Redesigning an antibody against a bacterial BAR domain protein

The target was a BAR domain-containing protein from a Deltaproteobacteria bacterium, possibly just one domain of it: MSERMKMLKEVAICADKFPKKTESLGGIATEAFGNKHKAQIKSLENIANTALKVSDVLDYIKRQTGKSEQDKRWKSKQLGERLLNEIREHLKKDRDTVCKRLNITAEENHLEVYLLLIREFVRQVVIHYEYEISKL

The starting binder was an antibody Fv, made of a VH and a VL chain: VH: QVQLVESGPGRVKPSQTLSLTCTVSGDSISRHPSDWNWIRQPAGKELEWIGRIINMAFIEYNPSLKSRVTISVDRSKNEFSLTLNSVTAADTAVYFCGRIQRPLAKAYWGQGTLVTVSS VL: AIQMTQSPSTLSASVGDRVTITCRASQDVNNFLAWYQQKPGKAPKLLIYDADKLASGVPTRFSGSGSGTEFTLTISSLQPDDFASYYCQQEYRGGTFGRGTKVEIK

The predicted pose of the binder on its target:
Amino acid sequence: MSERMKMLKEVAICADKFPKKTESLGGIATEAFGNKHKAQIKSLENIANTALKVSDVLDYIKRQTGKSEQDKRWKSKQLGERLLNEIREHLKKDRDTVCKRLNITAEENHLEVYLLLIREFVRQVVIHYEYEISKL
Amino acid sequence: QVQLVESGPGRVKPSQTLSLTCTVSGDSISRHPSDWNWIRQPAGKELEWIGRIINMAFIEYNPSLKSRVTISVDRSKNEFSLTLNSVTAADTAVYFCGRIQRPLAKAYWGQGTLVTVSS
Amino acid sequence: AIQMTQSPSTLSASVGDRVTITCRASQDVNNFLAWYQQKPGKAPKLLIYDADKLASGVPTRFSGSGSGTEFTLTISSLQPDDFASYYCQQEYRGGTFGRGTKVEIK
Repeated sequence: MSERMKMLKEVAICADKFPKKTESLGGIATEAFGNKHKAQIKSLENIANTALKVSDVLDYIKRQTGKSEQDKRWKSKQLGERLLNEIREHLKKDRDTVCKRLNITAEENHLEVYLLLIREFVRQVVIHYEYEISKL
Repeated sequence: QVQLVESGPGRVKPSQTLSLTCTVSGDSISRHPSDWNWIRQPAGKELEWIGRIINMAFIEYNPSLKSRVTISVDRSKNEFSLTLNSVTAADTAVYFCGRIQRPLAKAYWGQGTLVTVSS
Repeated sequence: AIQMTQSPSTLSASVGDRVTITCRASQDVNNFLAWYQQKPGKAPKLLIYDADKLASGVPTRFSGSGSGTEFTLTISSLQPDDFASYYCQQEYRGGTFGRGTKVEIK
């Protein structure tokens, strides 16, 4: 099995453990955005899919959360803060676990693992959001 | 019809642990995004929020109680529970469990259970 | 912790009166504020969520307004069923209740 295939398998194993968090965050996103404000959570998904650096994803979330009092959707149940915490703390630990398990030491491969985990996490949040919206 | 029922001992001795269970019927606690709350009210006094579980994953506690309180969930029994350690007479109250189903804030409350802390 | 200051603590009113209850948060809670009604020996009943949204099955004489740190519950024409205690609750960080307002018959 190639080193890249081993990496993708380990990322998938971590991602199978996400559903408790991503279901809950998807539910918070349903409360925050409803059916009429899908664009904000979909933009997060698009940024995660195309980001070359983690700060692109974090900065989008920070910008949305810091909006004026009139646009408070990302503050609902601390949605924005919870997403930032998951990325900075929990997915970073998952990255380190994957990299340690596979003896990955190169910085660009650490970044790749981290971005793969972020993409999968955000994808799951959006899927759960869409599923809950479909029940309305 | 969704129904919440509190259960546990009516009396707990000082310094011991109070344990309550909220049994949910008529729906799965995992089916819809919901806030699951514990609140209490001493006789003739105000409502006090104890804590909540948001969507079965994220837990928040009243800061004044956080060192003594644990809220947990058992999905297989469709229950969520309250544990309060080192109780005193000040913990004597009617305890209510509640569900706020989102996004339209549909509220369901138990009828409450009295817990008396005394020797 | 976010503190909620509710006023008045007690209010005497007659059927048909317009009743106004205020709630002030120690910090900005945006619109994450609920209003509850409670009668003696009963569980609280949700009236208003997100500051101004009427909960299902609640009569339209109840309305909420405000954002940030100042909030108001209004009963446009008090009915016999409305003599009860009323509580605000912020839901921005945790779920702190105000101390309540008892609405009594004059």

The site combined a helical stretch around target K20 to E31, a lysine-rich region from K72 to R82, and the target's C-terminal end. VH touched all three, while VL sat along the lysine-rich region. Binder residues are marked VH or VL and numbered sequentially along each chain. All structures and binding outcomes here were computed, not measured. Each round made one replacement in the template, the best design so far.

Round 1 tried VH W36->L, in CDR-H1. Relative to the starting template, it made the predicted interaction far stronger. Neither side chain held a steady contact with the target, and the only new feature was VH R52 lying near the similarly charged target K77, so the contacts did not explain the gain. Removing a bulky ring may have let the nearby loops settle differently. This variant became the template.

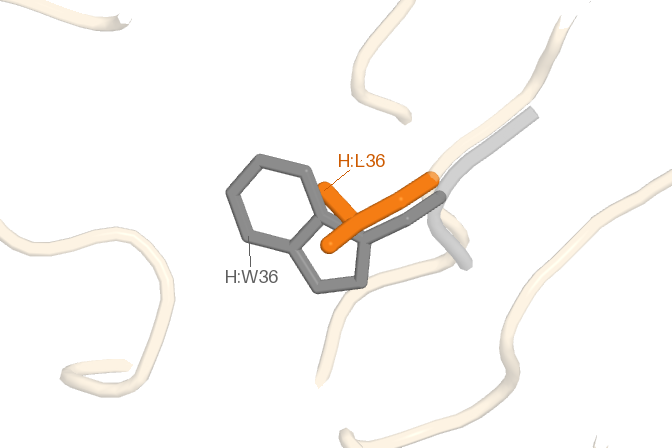
VH W36->L, with the old side chain gray and the new one orange; target residues are blue in close-ups, but none is near enough to appear here. Dashes in these pictures mark polar contacts in a single prediction; a bond that most other predictions lack is treated as absent in the text.

Round 2 tried VH P33->A, also in CDR-H1. For this variant, the interface was predicted to bind worse. Proline had rested against target G27 and E132, while alanine kept G27 and met E132 through a backbone hydrogen bond. Proline's ring both supplies packing surface and stiffens a loop, and the new bond apparently did not make up for its loss. Proline stayed.

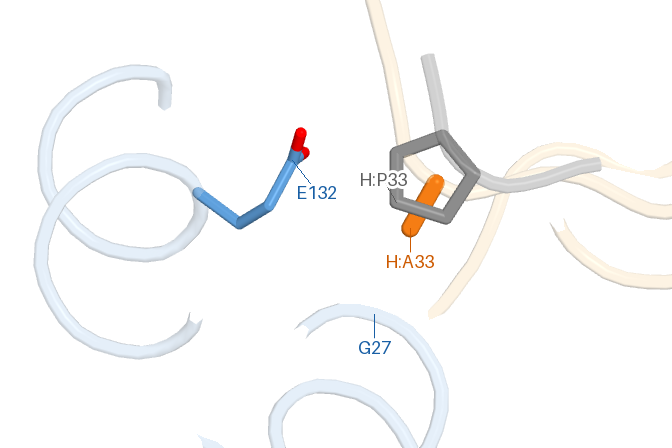
VH P33->A with target G27 and E132.

Round 3 tried VL Y92->L, in CDR-L3, and the prediction was a large impairment. Tyrosine had leaned on target K75 and made a backbone hydrogen bond to Q78. The leucine variant could not be placed reliably on the target, so there were no new contacts from which to read a cause. It was dropped.

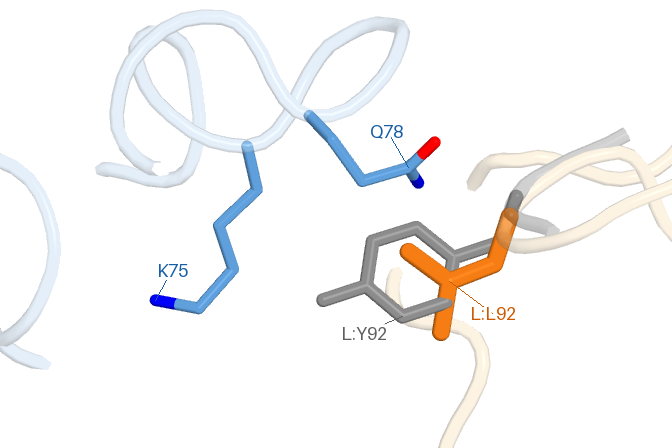
VL Y92->L, laid onto the template's pose, with target K75 and Q78.

Round 4 tried VH R52->F, in CDR-H2. The variant was predicted to bind far worse. Arginine had lain against target K77 despite their shared positive charge, whereas phenylalanine found no lasting partner. VH E60 and VL R93 gained hydrogen bonds to target Q78, to no avail. A rigid, nonpolar ring may fit this spot less well than a flexible, polar chain. The template kept arginine.

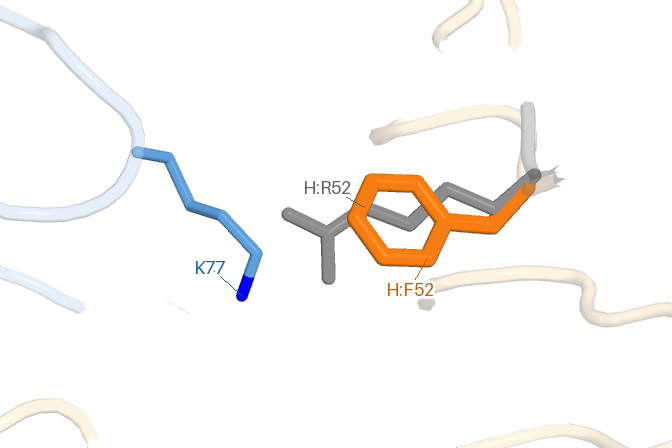
VH R52->F with target K77.

Round 5 tried VH P103->V, in CDR-H3. Given this replacement, the model expected improved binding. Proline had touched only target L136, while valine also reached T30 and E31. Nearby, VH P33 gained contact with target E31 and VH N55 with target G27, although VH R102 lost its salt bridge to target E31 and VH R52 left target K77. A branched side chain spanning the helix and the C-terminus plausibly accounted for the gain. Valine was carried forward.

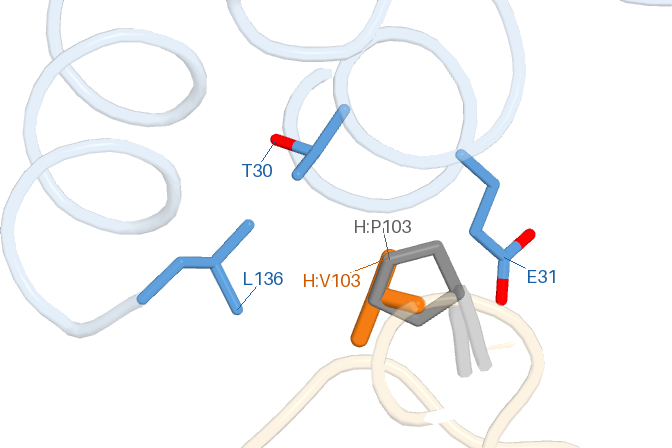
VH P103->V with target T30, E31 and L136.

Round 6 tried VH I54->L, in CDR-H2. Relative to the template, the predicted interaction was neither stronger nor weaker. Leucine kept the backbone hydrogen bond to target S24 and the packing against K77 but lost I28, and VH N55 lost a hydrogen bond to target S24. The position seemed to accept either hydrophobic shape. Isoleucine stayed.

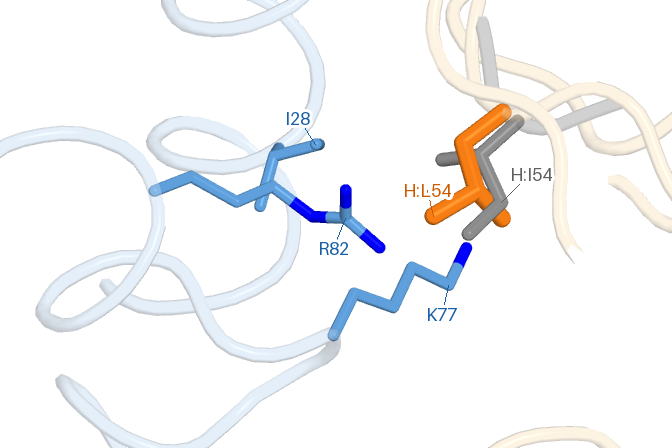
VH I54->L with target I28, K77 and R82.

Round 7 tried VH A57->D, in the same loop. For this variant, the modelled interface bound better. Alanine had reached only target K20. Aspartate lay against K20, K21 and S24, forming a salt bridge with K21 and a hydrogen bond with S24, while VH I54 and N55 gave up backbone hydrogen bonds to that serine. An acid suits a pair of lysines, though the gain may simply have come from a larger side chain covering more of the helix. Aspartate joined the template.

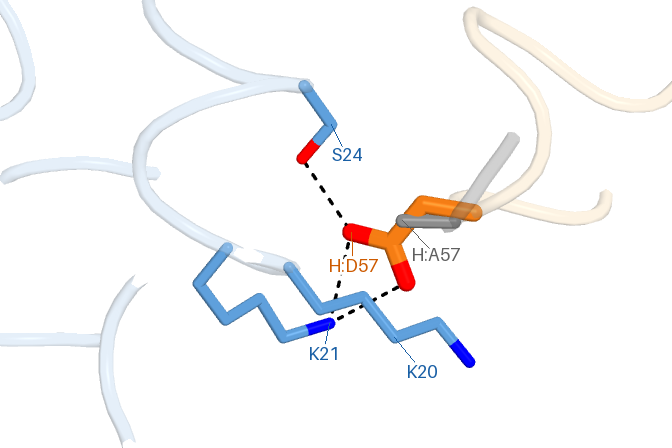
VH A57->D with target K20, K21 and S24.

Round 8 tried VH S34->H, in CDR-H1. The variant was predicted to bind about equally well. Serine only grazed target E31, and the larger histidine did no more, suggesting that this side chain lay at the margin of the interface. The template was unchanged.

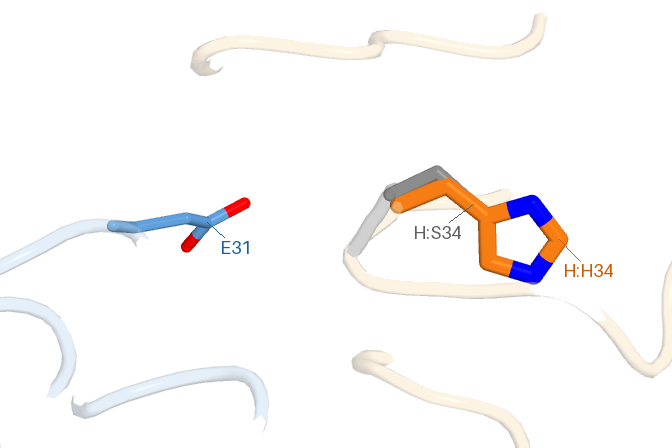
VH S34->H with target E31.

Round 9 tried VH F58->A, in CDR-H2. Given this replacement, the expected binding was essentially unaltered. Phenylalanine had covered target K21, S24, L25, I28 and R82, while alanine merely brushed R82. Elsewhere, VH H32 gained target K135 and VH P33 lost target T30 and E31. The contacts did not explain why shedding so much packing cost so little, a reminder that a well-connected residue need not be essential. Phenylalanine was retained.

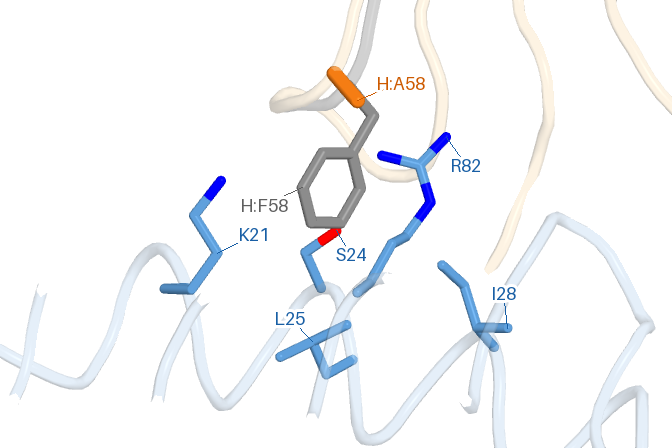
VH F58->A with target K21, S24, L25, I28 and R82.

Round 10 tried VH D35->N, in CDR-H1. Relative to the template, it made the computed interaction far weaker. Aspartate had formed a salt bridge with target K77 while sitting near the acidic E31. With asparagine, no dependable binding arrangement emerged. Because asparagine is nearly the same size but neutral, the result suggested that pairing with K77 mattered much more than any repulsion from E31. Aspartate stayed.

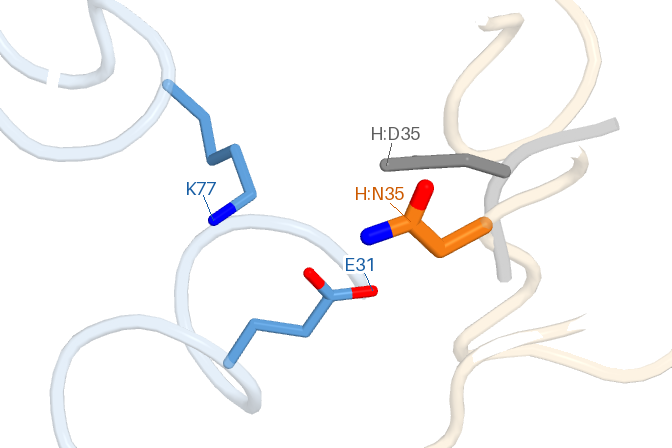
VH D35->N with target E31 and K77.

Round 11 tried VL Y92->S, and the prediction was a wash. Serine lost tyrosine's packing against target K75 but kept the backbone hydrogen bond to Q78. The ring therefore looked dispensable, and its loss alone was unlikely to explain round 3. Leucine's branched, nonpolar shape may have been the trouble, although it was tested on an earlier template. Tyrosine remained.

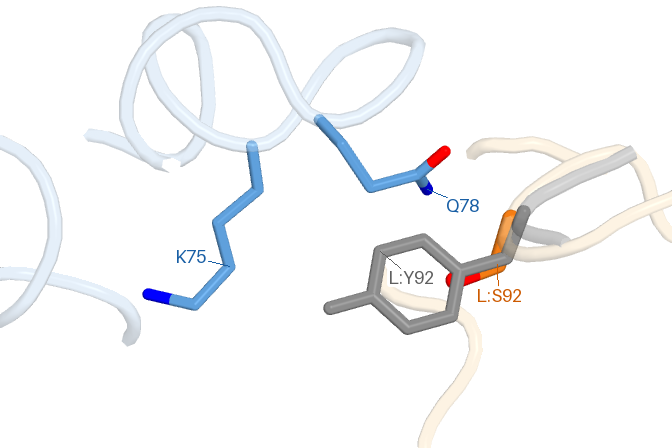
VL Y92->S with target K75 and Q78.

Round 12 tried VH D57->L. The variant was predicted to bind about as well as the template. Leucine still lay against target K20, K21 and S24, without aspartate's salt bridge or hydrogen bond. Meanwhile, VH N55 regained its backbone hydrogen bond to target S24 and its contact with G27. Filling this space thus seemed to matter more than charge, and lysine's long hydrocarbon stem can accommodate a nonpolar neighbor. The template kept aspartate.

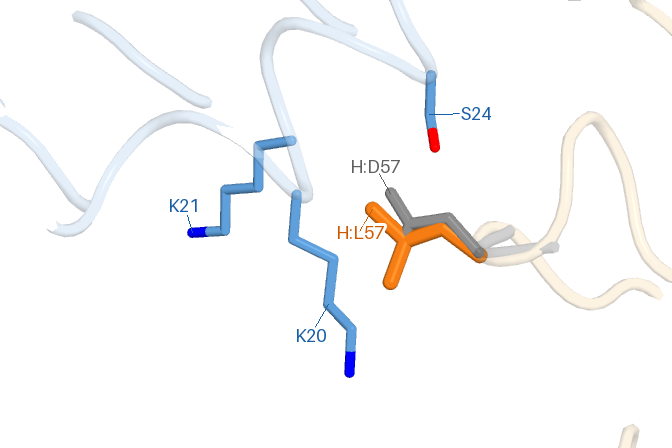
VH D57->L with target K20, K21 and S24.

Round 13 tried VH V103->T. Here the model expected much the same binding. Threonine has nearly valine's shape, with a hydroxyl in place of a methyl, and it likewise touched target T30, E31 and L136. Shape appeared to count for more than polarity. Valine stayed.

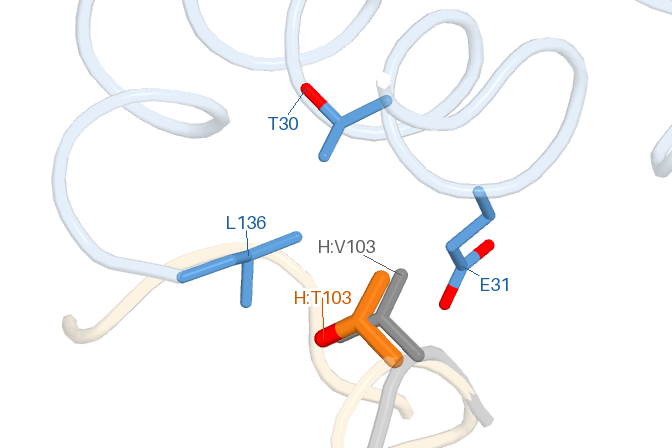
VH V103->T with target T30, E31 and L136.

Round 14 tried VL F32->W, in CDR-L1. Relative to the template, the predicted interaction was about level. Tryptophan kept phenylalanine's contacts with target K75 and S76 and extended to K72. Touching a flexible lysine may have added too little to matter. The replacement was not kept.

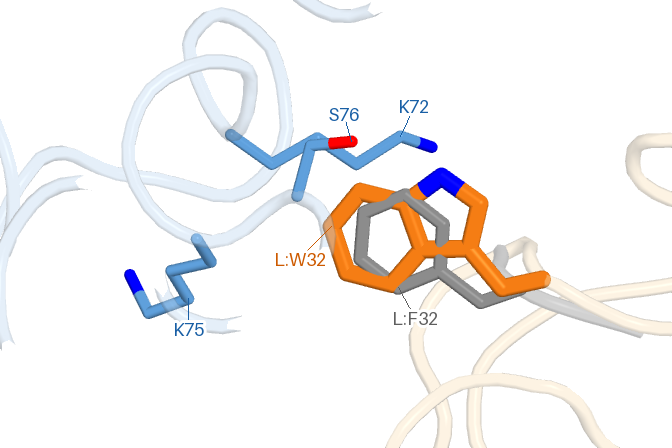
VL F32->W with target K72, K75 and S76.

The best design was the template from round 7, carrying VH W36->L + VH A57->D + VH P103->V. It had a confidently modelled interface and was predicted to bind far better than the start.

Its sequence was: VH: QVQLVESGPGRVKPSQTLSLTCTVSGDSISRHPSDLNWIRQPAGKELEWIGRIINMDFIEYNPSLKSRVTISVDRSKNEFSLTLNSVTAADTAVYFCGRIQRVLAKAYWGQGTLVTVSS VL: AIQMTQSPSTLSASVGDRVTITCRASQDVNNFLAWYQQKPGKAPKLLIYDADKLASGVPTRFSGSGSGTEFTLTISSLQPDDFASYYCQQEYRGGTFGRGTKVEIK

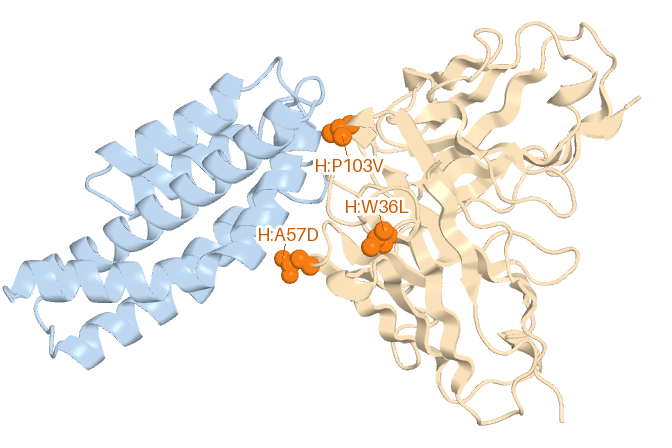
The whole final complex, with the target pale blue, the binder pale orange and the side chains that differ from the start as orange spheres.

Taken together, the predictions favored an acid at VH 35 to pair with target K77, proline at VH 33 against the helix near target G27, and a small branched residue, valine or threonine, at VH 103 to span target T30, E31 and L136. At VH 57 they favored something larger than alanine, acidic or hydrophobic, to cover target K20, K21 and S24. They also strongly preferred leucine to tryptophan at VH 36, away from direct contact. Salt bridges from VH E60 to target R82 and from VL R93 to target E81 were present at both start and finish, but went untested.

The predictions tolerated histidine at VH 34, leucine at VH 54, alanine at VH 58, tryptophan at VL 32 and serine at VL 92, each taken singly and none with a benefit. They argued against alanine at VH 33 and, more strongly, against neutralizing VH D35, putting phenylalanine in place of VH R52, or putting leucine at VL 92.